Engineer: How does an antibody cover a hydrophobic patch on a pair of helices while also accommodating the charged side chains around it, most of them lysines and arginines? That is the problem posed by this site on a LIM zinc-binding domain-containing protein from Spirochaetales.

The target sequence is: MKTLVCDVCKRPIQSPLKDRNYFHIEHRDLCEPCKDQLDMSLKPVMRAKHPFNYEWYQRLVMDSIEKAVSKGRF

The starting antibody Fv is: VH: EVQLVQSGAEVKKPGSSVKVSCKASGGTFNNYAISWVRQAPGQGLEWMGAIILSLDIANYAQKFQGRVTITADESTSTAYMELSSLRSEDTAVYYCARGLYDGDVLEYWGQGTLVTVSS VL: NFMLTQPHSVSESPGKTVTISCTRSSGKIDGKSLQWYQQRPGSAPTTVIYEDSKRPSGVPDRFSGSIDSSSNSASLTISGLKTEDEADYYCQSSDSITDIVIFGGGTKLTVL

This is the structural model for those sequences.
């Protein structure tokens, strides 16, 4: 039996349902509250980007997640 | 009106570190990026790196990777640039500049901070 | 990374028109916005053109910017030159993926 843990806040994810109460992004698992914080912090950055570039977006998301992993929060 | 006020001039010895501050006033701190740009005497502008305030992440020019650290403190609306292992060629005026995070326009500039590295 | 190449210096008489070029070495110049900054001696830079051709409030309309996609270059044009226009001018763009910012080498404008 495996316990799924949020890579950012380190709390266990109760009754995990992918894309409902946790999100798998590349090699990281985020609980819903941490994913919400990621999305909130990305909004002003996304609104400013013209034109959109997917490689840029991927780099930005993963850099932000890895920073949050090291801090334990967004 | 946005203003960026930097810390005062510094004289440093080779091998030491310097940390320059940039305090922003006016406007919302967390919706922007703060870039650091330096200019050696008689030389052009050289981008060092920037911090995206809403994400608390920095990126750096490759030339400075490993020697520069850019941070911010939202509670004081202040960004910092720390340059380590100083050499005489690091003598320059260091500017902070604020723009939207996509890095395109450096709309507001600080007054500059002279850092002199001499033995 | 890419480079932005500018002439080292240009000079022209008051009342005349000068054009300062900025050529991008790799990647398309029209793929990211291009800025021009004016720097007078002893002062911080100020923006004279942003997003290729737009002027900030307070910048006179004798300053204009343009992009030439075929030569992968940008131009800053200053008409009706005044002695106060004597300054260093820098173009600036960024990498569309990494957001790394690149400045041109700068152009010293002398008004004779």
């Amino acid at each position: 039996m495996k316990t799924l843990v949020c890579d950012v806040c380190k709390r266990p994810i109760q009754s995990p349902l992918k894309d409902r109460n946790y999100f798998h992004i590349e090699h990281r698992d985020l609980c819903e509250p941490c994913k919400d914080q990621l999305d909130m912090s990305l909004k002003p950055v996304m609104r400013a980007k013209h034109p959109f570039n997917y490689e840029w977006y991927q780099r930005l998301v993963m850099d932000s997640i890895e920073k949050a992993v090291s801090k334990g929060r967004f | 009106e946005v203003q960026l006020v930097q810390s005062g001039a510094e004289v440093k010895k080779p091998g030491s570190s310097v940390k320059v501050s940039c305090k922003a006033s006016g406007g919302t701190f967390n919706n922007y990026a703060i870039s650091w740009v330096r200019q050696a005497p008689g030389q052009g502008l050289e981008w060092m790196g920037a911090i995206i305030l809403s994400l608390d992440i920095a990126n750096y020019a490759q030339k400075f990777q490993g020697r520069v650290t850019i941070t911010a403190d939202e509670s004081t609306s202040t960004a910092y640039m720390e340059l380590s292992s100083l050499r005489s060629e690091d003598t320059a005026v260091y500017y902070c500049a604020r723009g939207l995070y996509d890095g395109d326009v450096l709309e507001y500039w600080g007054q500059g901070t002279l850092v002199t590295v001499s033995s | 990374n890419f480079m932005l190449t500018q002439p080292h210096s240009v000079s022209e008489s008051p009342g005349k028109t000068v054009t300062i070029s900025c050529t991008r070495s790799s990647g398309k110049i029209d793929g990211k916005s291009l800025q021009w900054y004016q720097q007078r001696p002893g002062s911080a830079p100020t923006t004279v053109i942003y997003e290729d051709s737009k002027r900030p409030s307070g910048v006179p309309d004798r300053f204009s910017g343009s992009i030439d996609s075929s030569s992968n270059s940008a131009s800053l044009t200053i008409s009706g030159l005044k002695t106060e226009d004597e300054a260093d001018y820098y173009c600036q763009s960024s990498d569309s993926i990494t957001d790394i910012v690149i400045f041109g080498g700068g152009t010293k404008l002398t008004v004779l």

Analyst: All structures and binding outcomes discussed here come from computation, not measurement. H: marks the heavy chain, L: marks the light chain, and target residues have no prefix. Numbering is sequential along each chain.

At the start, H:L55 lies against S41, L42, V45 and L60, while H:D56 forms salt bridges with K67 and K71. L:D99 pairs with K49 and R59 and hydrogen-bonds to W56.

Engineer: What happens with H:I57L + H:Y101P, in CDR-H2 and CDR-H3?

Analyst: Computed binding goes up sharply, and this variant becomes the working design. H:I57 rests against D63 and K67, whereas leucine keeps only D63. H:Y101 covers V45 and A48, whereas proline keeps V45. Meanwhile, H:S54 gains contact with P44, and H:D102 with A48. A compact, rigid proline may let neighboring residues settle closer, but neither substitution is tested alone, so the credit belongs to the pair.

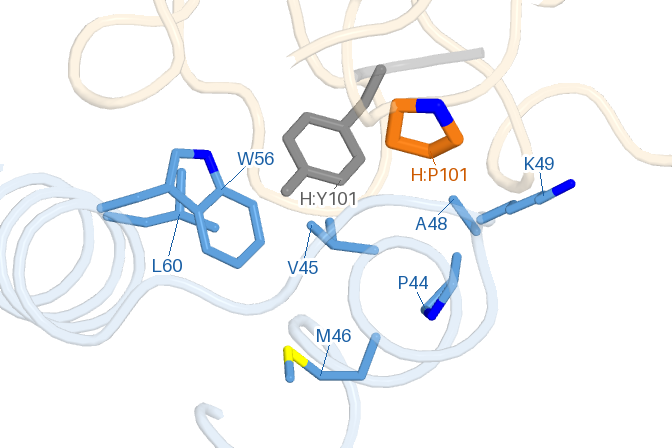
H:Y101P is shown near P44, V45, A48 and W56, with the old side chain gray, the new one orange and target residues blue. Throughout, dashed lines are the polar contacts of just the one model drawn; a bond that most other predictions lack is treated as absent in the text.

Engineer: How does L:K32Y fare in CDR-L1?

Analyst: It ranks far worse, so lysine stays. Although L:K32 sits near the like charge of K49 in the starting design, it has no stable target contact in the working design, and neither does tyrosine. The contacts do not explain this loss.

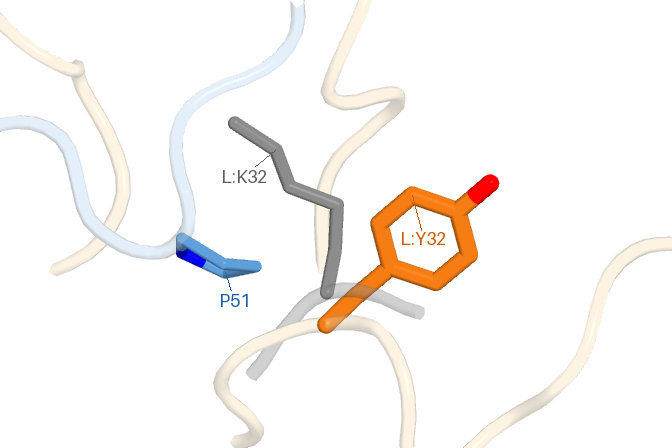
L:K32Y is shown with target residue P51.

Engineer: And H:N31D, in CDR-H1?

Analyst: Predicted binding is essentially unchanged, and the substitution is not kept. Asparagine only grazes P44, while aspartate forms a salt bridge with R47. An exposed ion pair may recover little more than the cost of taking its charges away from water.

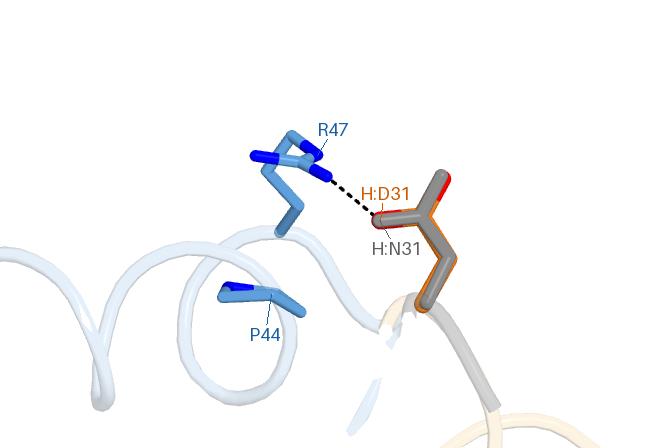
H:N31D appears beside P44 and R47.

Engineer: What about L:G31K + L:I97S, in CDR-L1 and CDR-L3?

Analyst: That is a predicted loss, and the pair is set aside. L:G31 has no lasting contact, nor does the lysine replacing it. L:S97 retains the backbone hydrogen bond to R59 but gives up isoleucine's packing against E55. Elsewhere, H:I52 gains contact with L60, and H:D102 and L:D99 pack against W56, while H:D56 loses its salt bridge to K71. The new packing apparently fails to compensate, though either substitution could be responsible.

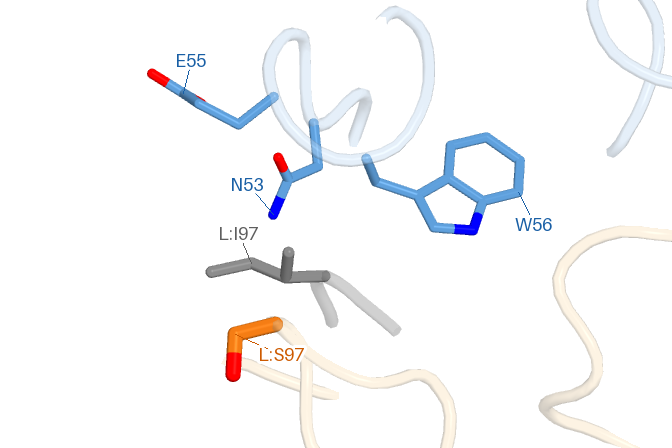
L:I97S is drawn with N53, E55 and W56.

Engineer: What does H:L55S do in CDR-H2?

Analyst: Predicted binding is much weaker, so leucine remains. It lies across S41, L42, V45 and L60, and with serine the antibody has no reliable placement on the target. A small polar side chain probably cannot cover that largely hydrophobic surface.

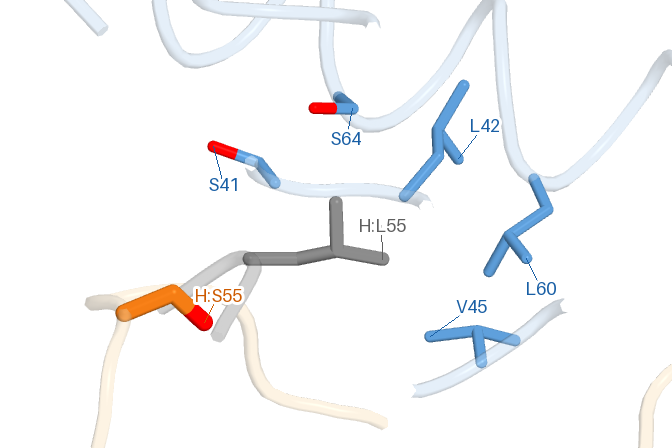
H:L55S is overlaid on the working design's pose near S41, L42, V45 and L60.

Engineer: Take both CDR3 loops together, with H:P101E + L:S96T + L:I97Y.

Analyst: Computed binding goes down steeply, and none is retained. In the working design, H:P101 contacts V45, L:S96 brushes N53 and W56, and L:I97 meets E55 and hydrogen-bonds to R59. The variant's binding geometry is too uncertain to assign new contacts. A charge beside V45 or extra bulk in CDR-L3 could each be the cause.

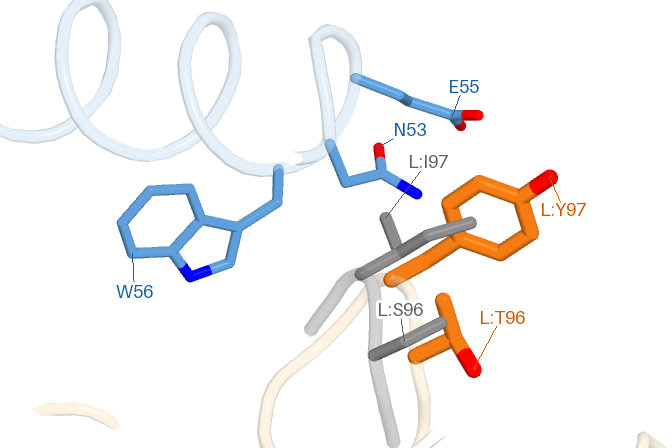
L:I97Y and L:S96T are superimposed on the working design's pose beside N53, E55 and W56.

Engineer: And H:P101D by itself?

Analyst: It is expected to reduce affinity greatly, so proline stays. Proline's contact with V45 gives way to a complex with no dependable arrangement. This isolates the position, and suggests that a carboxylate suits the nonpolar surface poorly, that the loop benefits from proline's constraint, or both.

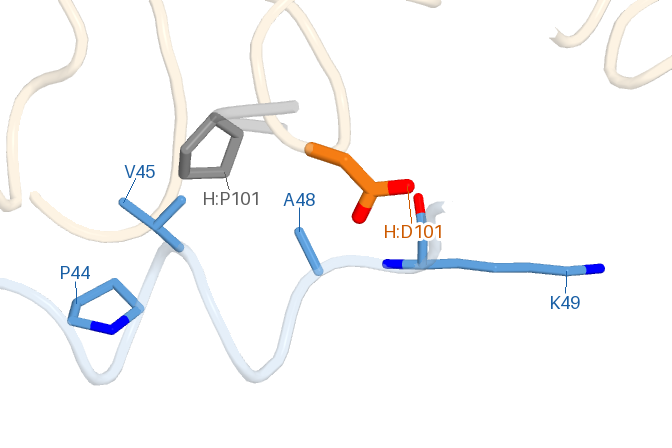
H:P101D is laid onto the working design's pose near P44, V45, A48 and K49.

Engineer: What comes of L:E51G, in CDR-L2?

Analyst: It ranks about the same and is not carried forward. Neither glutamate nor glycine holds a contact with the target. H:D102 loses its packing against A48, which suggests that this particular contact contributes little here.

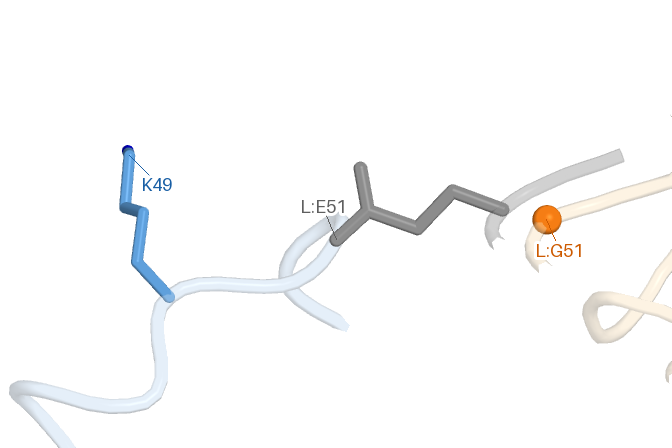
L:E51G is shown with K49.

Engineer: How about H:L55D + L:E51D?

Analyst: The predicted loss is large, and the working design stands. The variant cannot be placed with confidence. Aspartate puts a charge where H:L55 covers L42, V45 and L60, whereas the light-chain substitution shortens a side chain with no regular partner. Given the serine result, H:L55D is the likelier cause, although this pair does not isolate it.

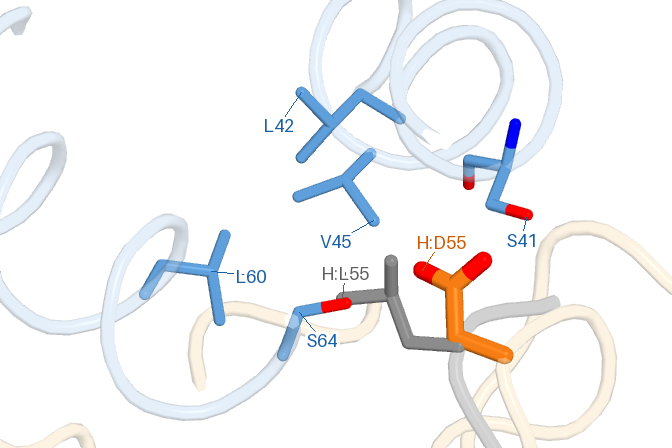
H:L55D is overlaid on the working design's pose among S41, L42, V45 and L60.

Engineer: What is the result for H:D56T + H:D102N?

Analyst: It ranks far worse, so both aspartates stay. H:D56 makes salt bridges with K67 and K71 and a backbone hydrogen bond to K67, while H:D102 lies against A48 and H50. With both charges removed, no convincing complex emerges. Lost attraction to the lysines is a plausible reason, but the effects cannot be separated.

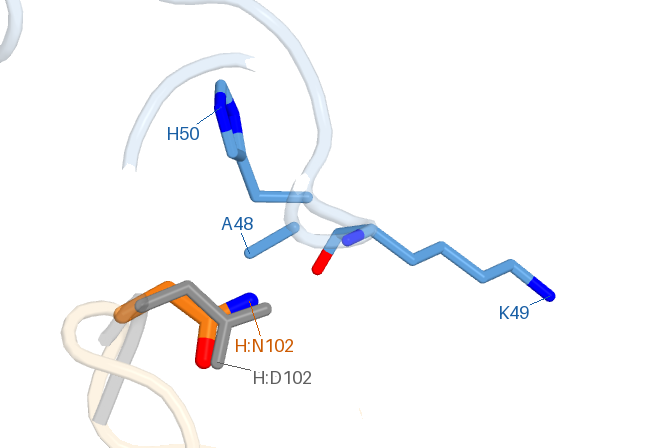
H:D102N appears with A48, K49 and H50.

Engineer: And H:N30Q + H:S54K + L:S96G?

Analyst: Computed binding drops a long way, and all are discarded. H:S54 hydrogen-bonds to the backbone of S41 and sits against P44. The others make only glancing contacts, H:N30 in CDR-H1 with P44, and L:S96 with N53 and W56. The variant's contacts are unresolved. Lysine may be too long for serine's place, and glycine may loosen CDR-L3.

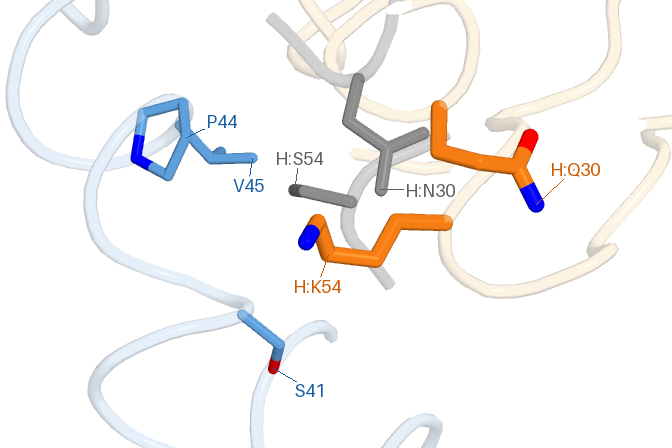
H:S54K and H:N30Q are drawn near S41, P44 and V45.

Engineer: Where does H:N31I + H:S54T land?

Analyst: Predicted binding is weaker, and the pair is not adopted. Threonine preserves both the hydrogen bond to the S41 backbone and the packing against P44, while H:I31 loses asparagine's faint touch on P44. So small a difference in contacts does not readily explain the outcome.

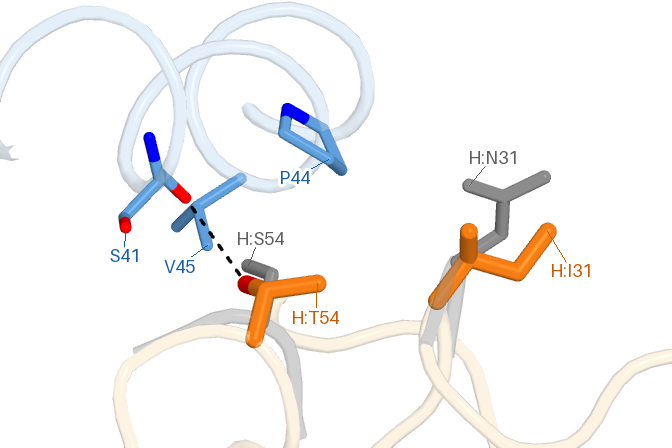
H:S54T and H:N31I are shown beside S41, P44 and V45.

Engineer: What about H:I52L + L:K32Y + L:S33R, spanning CDR-H2 and CDR-L1?

Analyst: This is a predicted gain, and it becomes the working design. H:I52 only skims V45 and L60, whereas leucine packs against V45. Both light-chain positions acquire partners they lacked: L:Y32 rests on P51, and L:R33 hydrogen-bonds to the backbone of A48. H:P101 also gains A48, and L:S96 gains contact with P51 and a backbone hydrogen bond to K49. H:D102 lets go of H50, and L:I97 of E55.

Aromatic rings pack well on proline, and arginine can reach a backbone carbonyl that serine cannot, so better engagement of this target loop may explain the gain. Since L:K32Y alone is a large predicted loss, its effect seems to depend on the accompanying substitutions.

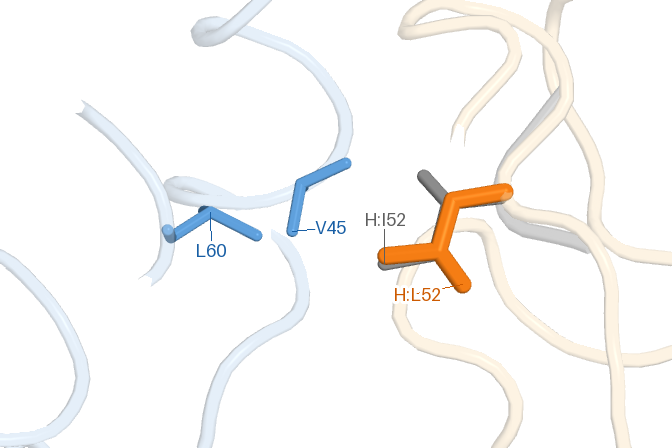
H:I52L is shown with V45 and L60.

Engineer: How does H:T28S compare, in CDR-H1?

Analyst: Computed binding holds about level, and threonine stays. Neither side chain engages the target steadily, so removing a methyl group here probably leaves the interface undisturbed.

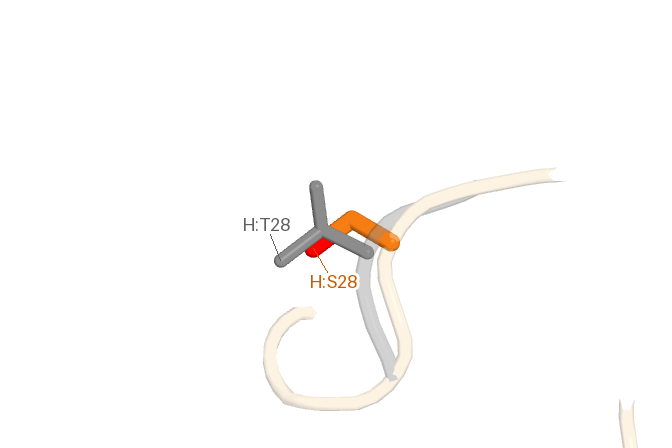
H:T28S is shown with no target residue close enough to draw.

Engineer: And H:D56I + H:D102W + L:G31M?

Analyst: That set is expected to reduce affinity sharply and is dropped. It removes the charge through which H:D56 pairs with K67 and K71, puts a large ring where H:D102 meets A48, and adds a side chain where L:G31 lightly touches H50 and P51. No trustworthy binding geometry results. Lost salt bridges and crowding are both possible explanations.

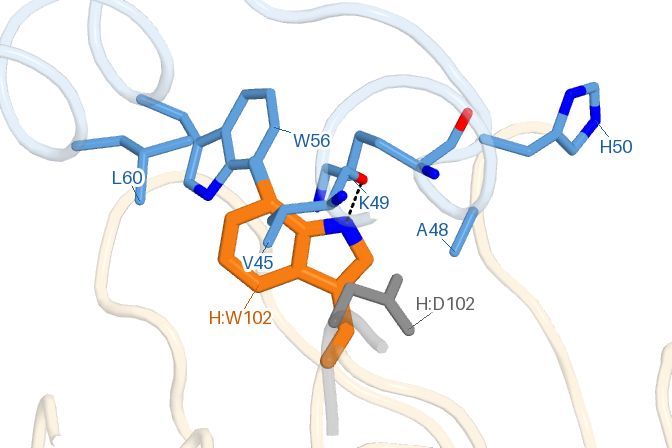
H:D102W is drawn among V45, A48, K49, H50, W56 and L60.

Engineer: What does H:L55V give?

Analyst: Predicted binding is stronger, and valine joins the working design. It keeps leucine's contacts with S41, L42 and V45 but no longer reaches L60. H:L52 and H:P101 also lose their packing against V45, so the contacts alone do not account for the gain. Unlike serine and aspartate, valine keeps this position hydrophobic, and its shorter shape may fit more comfortably.

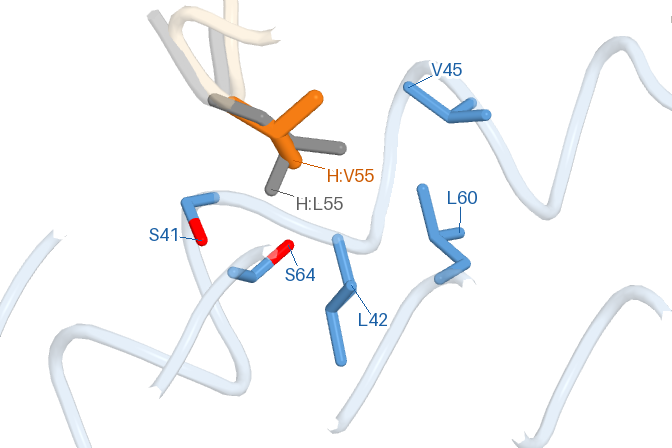
H:L55V appears with S41, L42, V45 and L60.

Engineer: What happens with H:S54I + H:P101N + H:D102I?

Analyst: Computed binding goes down heavily, leaving the working design as it is. There, H:S54 bonds to the S41 backbone and touches P44, H:P101 lies against P44 and A48, and H:D102 meets A48. The variant has no well-defined position on the target. Losing serine's hydroxyl, proline's ring or aspartate's charge could each contribute.

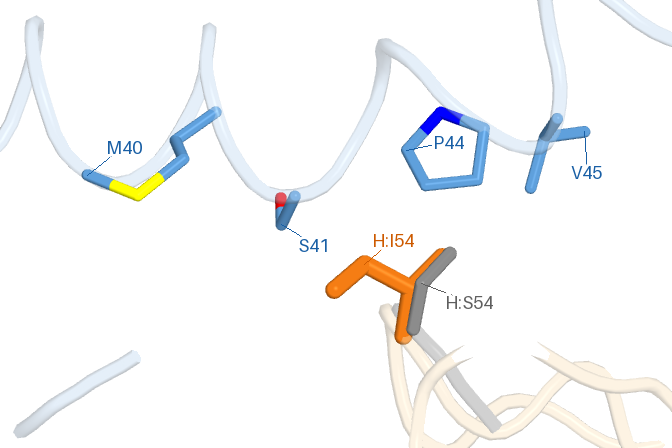
H:S54I is superimposed on the working design's pose near M40, S41, P44 and V45.

Engineer: And L:G31K + L:R33Y + L:I97V?

Analyst: It ranks much worse and is not kept. Beforehand, L:G31 grazes H50 and P51, L:R33 bonds to the A48 backbone and leans on H50, and L:I97 contacts N53 with a backbone hydrogen bond to R59. Afterward, the placement is too uncertain to read. Tyrosine may fail to reproduce arginine's hydrogen bond, but L:G31K and a smaller replacement for L:I97 also occur together in an earlier predicted loss, so the cause remains open.

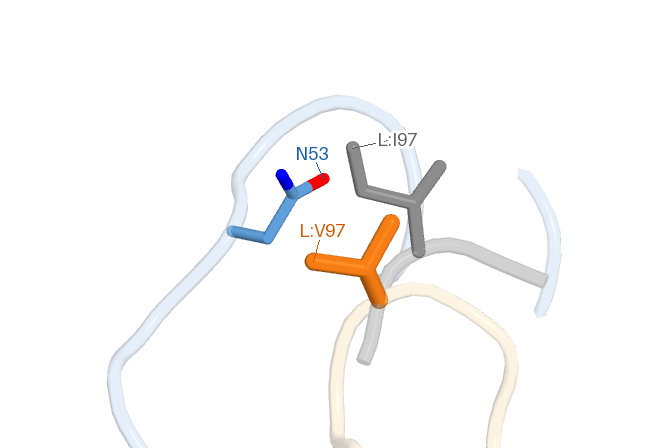
L:I97V is shown beside N53.

Engineer: Which design ranks best overall?

Analyst: The one carrying H:I52L + H:L55V + H:I57L + H:Y101P + L:K32Y + L:S33R. Its predicted binding is far stronger than the starting design's, and its interface is modelled with confidence.

Its sequence is: VH: EVQLVQSGAEVKKPGSSVKVSCKASGGTFNNYAISWVRQAPGQGLEWMGAILLSVDLANYAQKFQGRVTITADESTSTAYMELSSLRSEDTAVYYCARGLPDGDVLEYWGQGTLVTVSS VL: NFMLTQPHSVSESPGKTVTISCTRSSGKIDGYRLQWYQQRPGSAPTTVIYEDSKRPSGVPDRFSGSIDSSSNSASLTISGLKTEDEADYYCQSSDSITDIVIFGGGTKLTVL

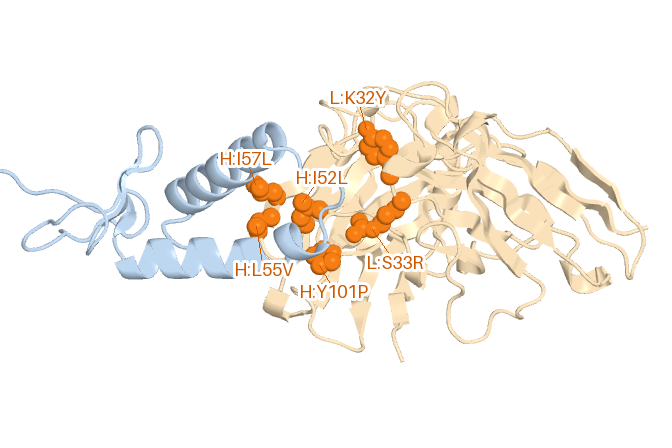
The whole final complex is shown with the target pale blue, the binder pale orange and side chains that differ from the start as orange spheres.

Engineer: What does this target want from a binder?

Analyst: The predictions favor compact nonpolar side chains along the helix from S41 to A48: valine at H:55 against L42 and V45, and proline at H:101 against P44 and A48. Beside them, the small hydroxyl-bearing H:S54 bonds to the S41 backbone, and H:L57, which arrives together with the proline, lies along D63, S64 and K67.

At the basic rim, the favored design has acidic partners, H:D56 for K67 and K71 and L:D99 for K49, though the former is replaced only in combinations and the latter never. Around A48 to P51, the predictions favor aromatic L:Y32 and the long hydrogen-bond donor L:R33 as a set with H:L52. Backbone hydrogen bonds from L:S96 to K49 and L:I97 to R59 complete that side.

They disfavor serine at H:55, aspartate at H:101 and L:K32Y alone, along with the combinations that charge H:55, replace H:S54 or L:I97, or remove both H:D56 and H:D102. Fit appears to matter more than added contacts: a new salt bridge to R47 leaves computed binding level, while valine at H:55 touches less of the target and is expected to enhance affinity.